# Reading a Minibinder Interface, Replacement by Replacement

The binder covers a mixed surface on its target, a probable nicotinate-nucleotide adenylyltransferase from the Terrabacteria group: a helix bearing both hydrophobic and charged side chains, bordered by loops. All structures and binding outcomes here come from computation, not measurement.

Target sequence: MTVRKGFLGGTFDPVHAAHLVLADEAYRQLGLDGVWFLPAGQPWMKRDVPLAAKEHRRAMVELAVAADPRFHVSTLELDRPGDTYTVDTLEALHAEAPDDELWFIVGADTLASMHRWKDPARVLGLARIAVATRPGHERLDLGALEEVAPGAWERVTSLRMPMMDVSGTEVRRRAAERETMSGLVPEAVAAYIVRHGLYGGTRAEAAATATEG

Starting binder, 92 residues: SYRERMERIRQSLHDRLLRIKNRIAILGLLITYGRRQREKAAREGDDSDETREHLAYMAISIVAYAASIAASIAELERRMRASGLTLAEVAQ

Modelled complex:
Amino acid sequence: MTVRKGFLGGTFDPVHAAHLVLADEAYRQLGLDGVWFLPAGQPWMKRDVPLAAKEHRRAMVELAVAADPRFHVSTLELDRPGDTYTVDTLEALHAEAPDDELWFIVGADTLASMHRWKDPARVLGLARIAVATRPGHERLDLGALEEVAPGAWERVTSLRMPMMDVSGTEVRRRAAERETMSGLVPEAVAAYIVRHGLYGGTRAEAAATATEG
Amino acid sequence: SYRERMERIRQSLHDRLLRIKNRIAILGLLITYGRRQREKAAREGDDSDETREHLAYMAISIVAYAASIAASIAELERRMRASGLTLAEVAQ
């Protein structure tokens, strides 16, 4: 009847273990029918930060989730020209399936800044928010969000998950220095990074291969 | 029909098995990550309370995650027994 869909946004540069653990915990704890990974296309507010090409980021997410029937990839943000705002993504999802129950999955740091998002009250009107927390630290501070979106406490739920301090920066550093990425990304993703020469220098790819002297 | 109902049950069990397999793979990532964090702390001589709490929390989280998977395996086994389907039939 009602389909419960989780959405996990990110640059996924690359997708890594913390993303997969969060998706798994959200699926289980929220009783979701699926989790959609949403790779960012052109993150305007991060345009000074180099990213691997969107085709590579998409491909790596697809590899990470290929064998898991719970997990999917949405190209909605990749296909959109210009800046991406979460409210616009949620409007599009709502328009496609108005009866779906949408869950947007965020970390605690993201929750702390949601009051500054574009139209946060509308975001909460379109989706429930699941916030990744540590065991024993599930209490959420919704004060700033409640001021701009009254009733936020009814729309926000904590998720208990293992604390993982895995970052794309650490994965990219290991790739550049030819250190093992084991435990940080799935093996298929690590193999993809190596095969395509991603992150192999300051800007990755063919330059790293060419500089062997 | 009976065959159609049994195939729907078999497919549901197959999907449960795939989810368990994928969760086990994720557990492997957690275990490897936890090991690396302990090795890093040892290499750097980091014996701070903050680091000890982080490592203990990670260990507890790994155990809880493994227990959740074990519960899923037990549930799959119970459903296979109730349906009369073997693991081979469920796995295809």

The binder meets this surface with its first two helices. Each design is built on and compared with the current lead, initially the starting binder. Replacements are always in the binder.

## Tyr33 to His

Tyr33, in the first helix, lies against target Met164, Asp165, Val166 and Leu184 and hydrogen-bonds to the Asp165 backbone. Which way does histidine shift affinity?

Neither way: predicted affinity is about the same, and the current lead stays. Histidine loses Val166 and Leu184 but keeps Met164 and the hydrogen bond, which may suffice.

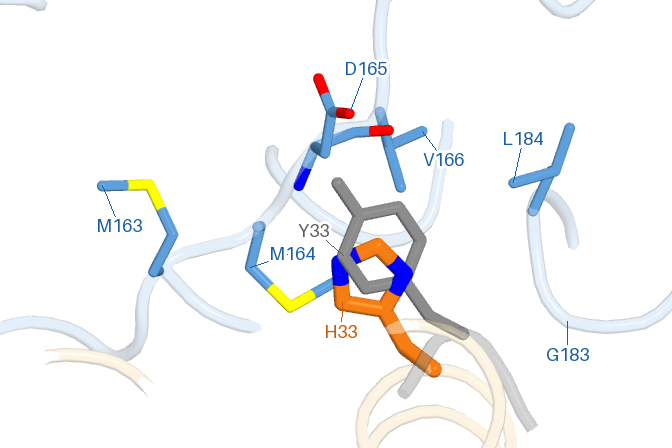
Tyr33 to His, with the old side chain gray, the new one orange and target residues, including Met164 and Asp165, blue. Each close-up shows one of several predicted models, with close polar atoms joined by dashes; only those that persist from model to model count as bonds in the text.

## Arg23 to His

First-helix Arg23 forms a salt bridge with target Asp24, close to target Arg28 and Arg70. Would a histidine design outcompete the current lead?

No, it is predicted to lose heavily. It cannot be placed reliably on the target; presumably the short, mostly neutral histidine cannot sustain the bridge.

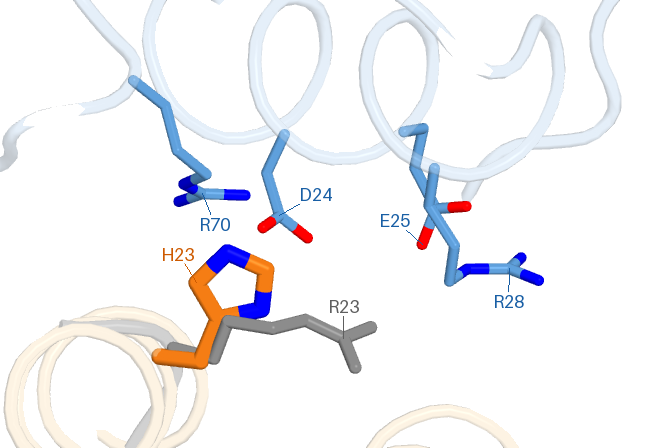
Arg23 to His, overlaid on the earlier pose near target Asp24 and Arg28.

## Leu29 to Pro

Leu29, within the first helix, touches target Ala17 and Gly183. Does proline make a stronger binder or a weaker one?

A much weaker one, by prediction, with no dependable binding arrangement. Proline lacks the backbone NH that helices rely on and probably distorts this one.

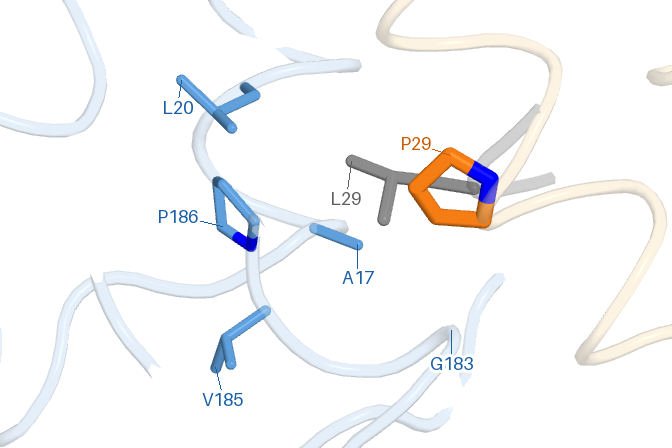
Leu29 to Pro, overlaid on the earlier pose near target Ala17 and Gly183.

## Leu18 to Ile and Leu30 to Phe

Along the first helix, Leu18 touches target Pro69, while Leu30 sits among target Val21, Pro162 and Met164. Do isoleucine and phenylalanine, respectively, damage the interface?

Yes, predicted binding suffers, and the binder's placement is uncertain. The ring may crowd its site, or branched isoleucine may strain the helix; the effects cannot be separated.

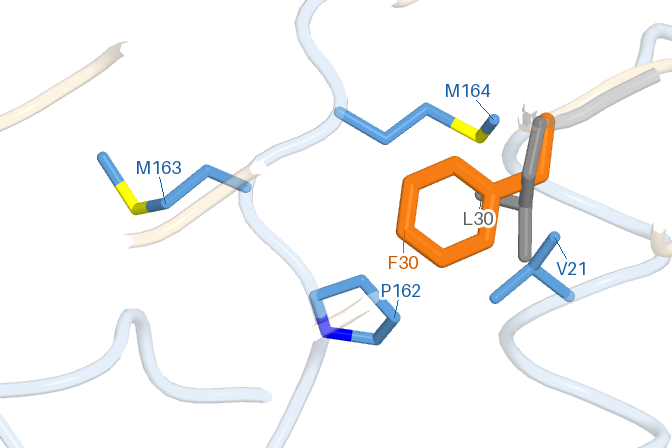
Leu30 to Phe among target Val21, Pro162 and Met164.

## Arg23 to Lys

Arg23 pairs its positive charge with target Asp24. Where does affinity go with lysine?

Sharply downward, the prediction says, and no trustworthy pose emerges. Charge alone seems insufficient: arginine's reach and forked, hydrogen-bonding tip may supply what both lysine and histidine lack.

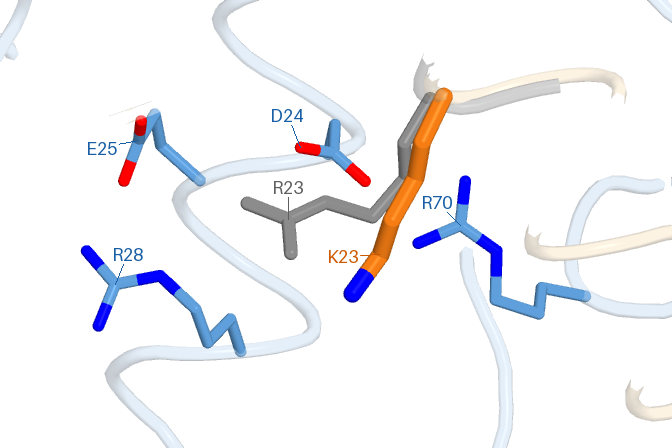
Arg23 to Lys near target Asp24, Arg28 and Arg70.

## Asn22 to Glu

First-helix Asn22 hydrogen-bonds to the backbone of target Ala67 and touches target Asp68. Would glutamate beat the current lead?

No, it is expected to fall far behind, and its position on the target is unresolved. Glutamate's side chain cannot donate a hydrogen bond and may be repelled by Asp68.

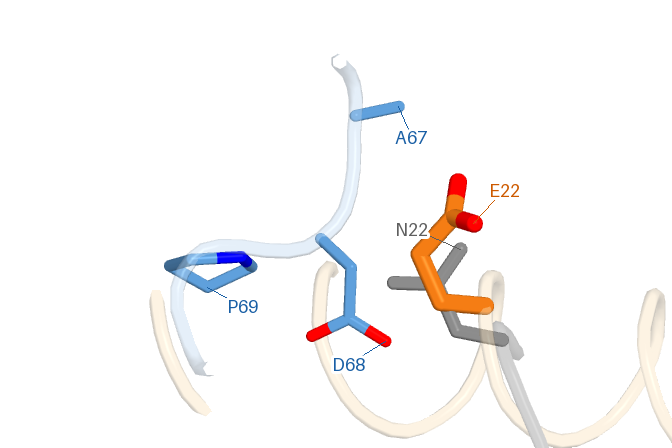
Asn22 to Glu beside target Ala67 and Asp68.

## Ile26 to Ala

Ile26, a turn further along, rests against target Val21 and Asp24. Is the alanine design stronger or weaker?

Far weaker in the computation, with no reliable pose. Trimming the side chain plausibly leaves a gap against the target's helix.

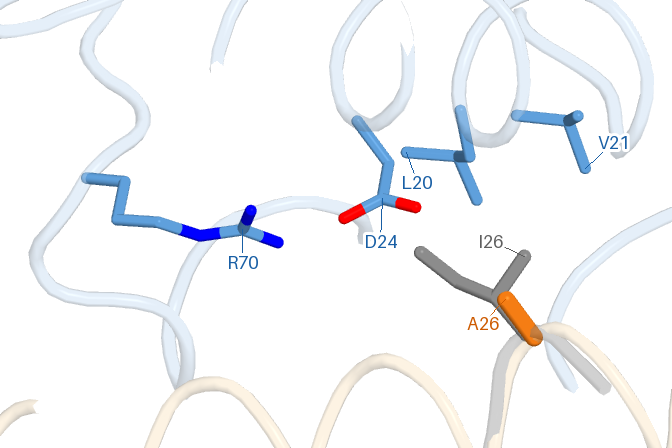
Ile26 to Ala facing target Leu20, Val21 and Asp24.

## Tyr57 to Gln

Tyr57, in the second helix, contacts target Pro135, Pro162 and Met163 and hydrogen-bonds to the backbone of target Met161. Does glutamine harm the interface?

No, predicted binding benefits greatly, and this design becomes the current lead. Gln57 keeps only Met163, but binder His54 now hydrogen-bonds to target Asp165, and binder Ser61 meets Met163 and bonds to its backbone. Removing the ring may let the helix settle against this loop.

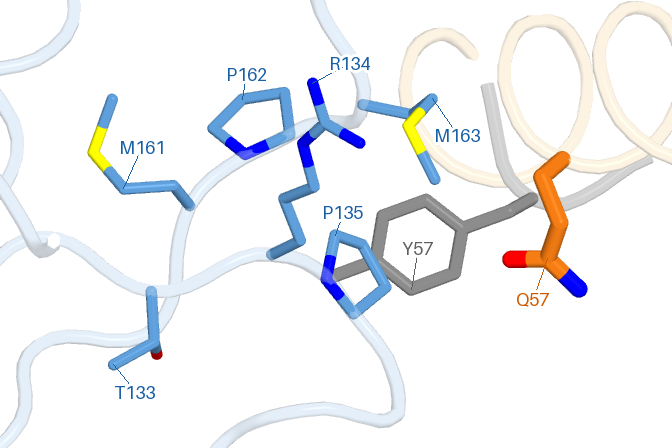
Tyr57 to Gln near target Pro135, Pro162 and Met163.

## Arg19 to Ala

First-helix Arg19 leans on target Tyr27 and Arg70. In which direction does alanine move affinity?

Upward, by prediction, so Ala19 joins Gln57 in the current lead. Alanine retains only Arg70. Binder Asp15 gains target Pro69, while binder Ile26 leaves target Val21 and Asp24. The benefit may come from removing a positive charge beside Arg70.

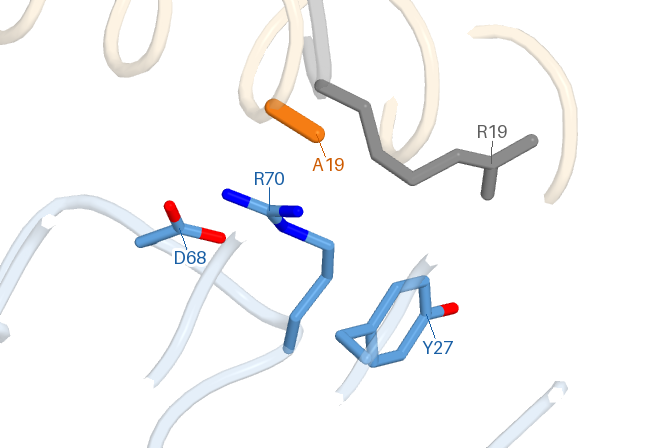
Arg19 to Ala beside target Tyr27 and Arg70.

## Leu29 to Met

Leu29 now touches target Ala17, Gly183 and Pro186. Would methionine outcompete it?

Plausibly not; the designs are computed to be evenly matched, and leucine stays. Methionine keeps those contacts and adds target Val185, suggesting that either hydrophobic chain fills the site adequately.

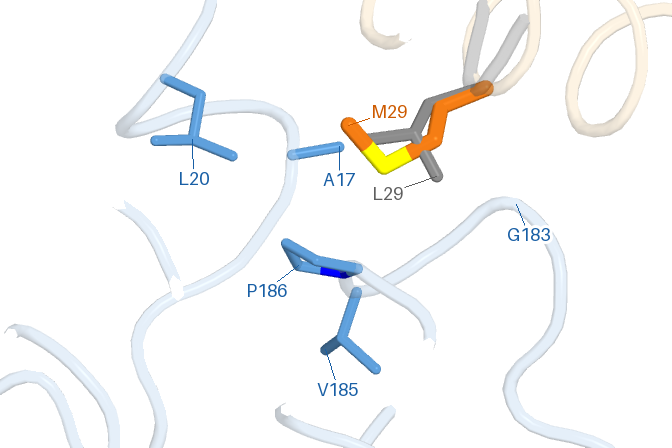
Leu29 to Met near target Ala17, Val185 and Pro186.

## Leu30 to Met and Gln57 to Phe

Leu30 contacts target Val21 and Met164, and Gln57 contacts target Met163. With methionine and phenylalanine in their places, is the binder stronger or weaker?

Weaker, as modelled. Met30 trades Met164 for target Pro162, and Phe57 adds target Pro135. A ring at 57 may again hinder the helix's approach, although this design isolates neither replacement.

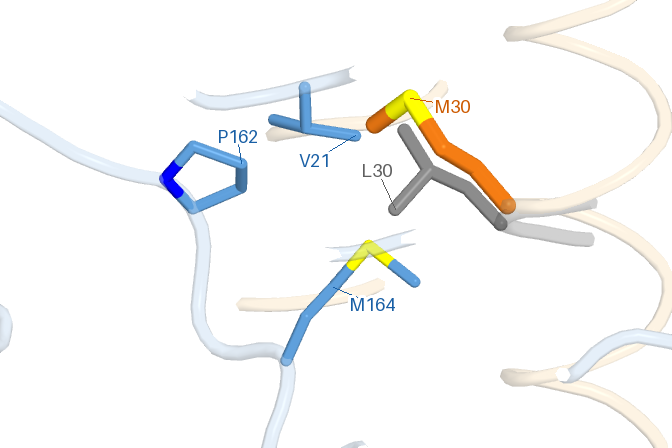
Leu30 to Met among target Val21, Pro162 and Met164.

## Asp15 to His and Tyr33 to Thr

First-helix Asp15 touches target Pro69, and Tyr33 lies across the target loop around Asp165. Do histidine at 15 and threonine at 33 hurt binding?

Yes, predicted binding suffers badly. His15 only grazes target Ala67, Thr33 skims the loop without the backbone hydrogen bond, and binder Thr32 loses target Ser182. Threonine may lack the reach of tyrosine or histidine, though His15 could share the blame.

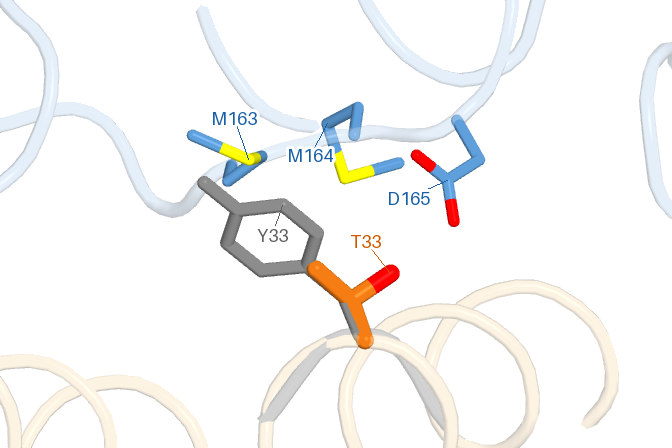
Tyr33 to Thr near target Met164 and Asp165, with the old binder overlaid on the new pose.

## Leu29 to Ser

Leu29 covers target Ala17, Gly183 and Pro186. Which way does serine push affinity?

Downward; predicted affinity drops. Serine reaches only Gly183, and binder Thr32 loses target Ser182. This site apparently favors a larger hydrophobic side chain.

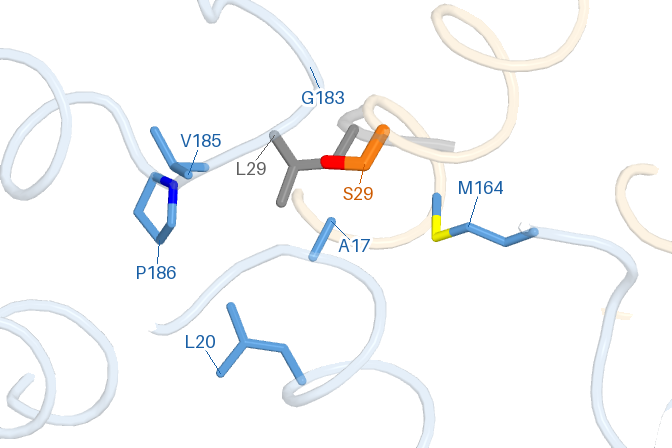
Leu29 to Ser near target Ala17, Gly183 and Pro186.

## Arg36 to Leu and Tyr65 to Asp

First-helix Arg36 sits near target Arg174, and second-helix Tyr65 hydrogen-bonds to target Asp24. Would a design with Leu36 and Asp65 overtake the current lead?

No, it is predicted to lose. Leu36 just brushes target Ser182. Asp65 forms a salt bridge with target Arg28 but puts negative charge beside Asp24, and several other contacts shift. That repulsion may contribute, though neither replacement is tested alone.

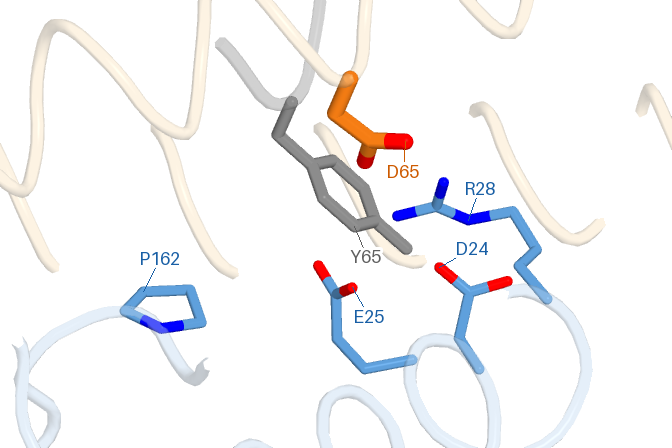
Tyr65 to Asp beside target Asp24 and Arg28.

## Arg23 to Lys and Ile26 to Arg

Arg23 bridges to target Asp24, and Ile26 now touches target Leu20. Which better describes a design with Lys23 and Arg26, stronger or weaker?

Much weaker, by prediction. Lys23 loses the bridge and remains near target Arg28. Arg26 pairs with target Asp24 and Asp68 and touches target Leu20 and Phe71, but approaches target Arg70. The new bridges apparently cannot make up for Arg23, and Arg26 may carry its own cost.

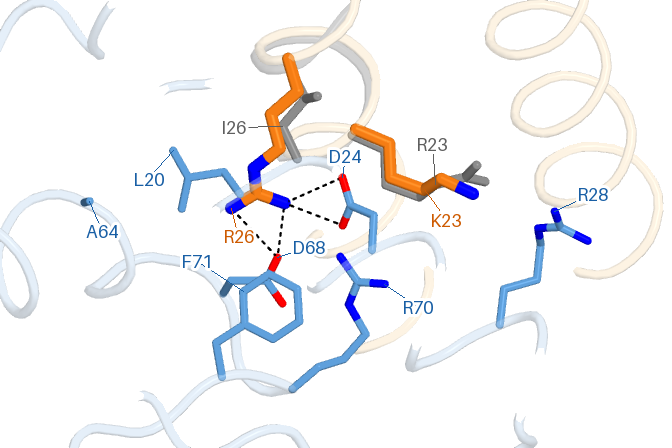
Arg23 to Lys and Ile26 to Arg near target Asp24, Asp68 and Arg70.

## Ala64 to Glu

Second-helix Ala64 has no lasting contact with the target. Does glutamate damage the interface?

No, binding is expected to hold, and the current lead is unchanged. Glu64 makes only glancing contact with target Arg160, probably too little to matter.

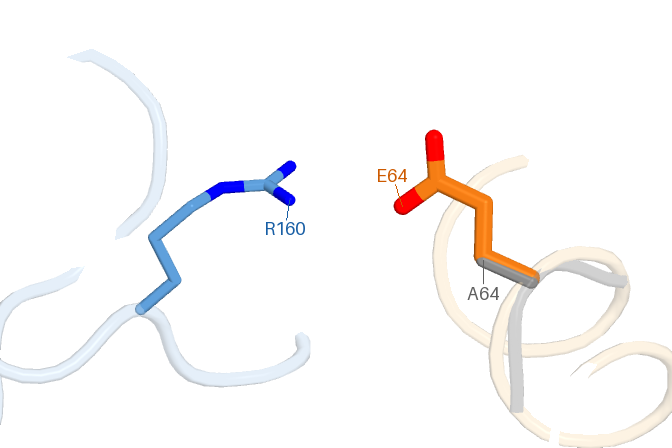
Ala64 to Glu near target Arg160.

## Leu30 to Met and Arg36 to Gln

Leu30 rests on target Val21 and Met164, while Arg36 lies close to target Arg174. Where do methionine at 30 and glutamine at 36 take affinity?

Upward in the prediction, and both enter the current lead. Met30 keeps leucine's partners and adds target Pro162. Gln36 hydrogen-bonds to Arg174 and the backbone of target Ser182, while binder Tyr33 switches its bond from the backbone to the side chain of target Asp165. Exchanging repulsion for a hydrogen bond plausibly helps, but the credit belongs to the pair.

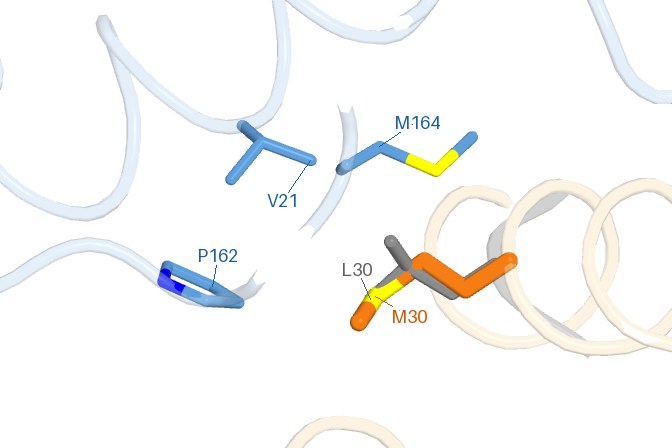
Leu30 to Met against target Val21, Pro162 and Met164.

## What this target wants

The best design carries Arg19 to Ala, Leu30 to Met, Arg36 to Gln and Tyr57 to Gln. It is predicted to bind far better than the start, with a confidently modelled interface.

Final sequence: SYRERMERIRQSLHDRLLAIKNRIAILGLMITYGRQQREKAAREGDDSDETREHLAQMAISIVAYAASIAASIAELERRMRASGLTLAEVAQ

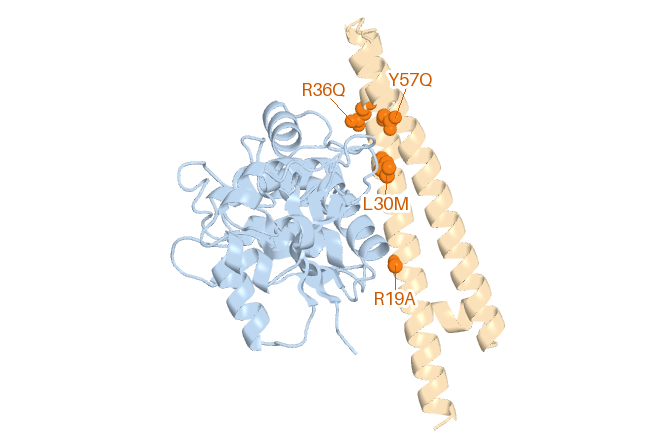
The final complex, with the target pale blue, the binder pale orange and the replaced side chains as orange spheres.

Along the binder's first helix, the predictions favor asparagine at 22, arginine at 23 to pair with target Asp24, and a hydrophobic strip: isoleucine at 26, leucine or methionine at 29, and methionine at 30 when accompanied by Gln36. Position 33 suits a hydrogen-bonding ring, either tyrosine or histidine. Neutral residues are favored at 19 and 36, which face target arginines.

On the second helix, they favor glutamine over a ring at 57, with binder His54 and Ser61 bonding to the target loop from Met163 to Asp165, and binder Tyr65 to target Asp24.

They argue against lysine or histidine at 23, glutamate at 22, alanine at 26, and proline or serine at 29. Phenylalanine at 30, threonine at 33 and aspartate at 65 also look unfavorable, though each appears only alongside another replacement.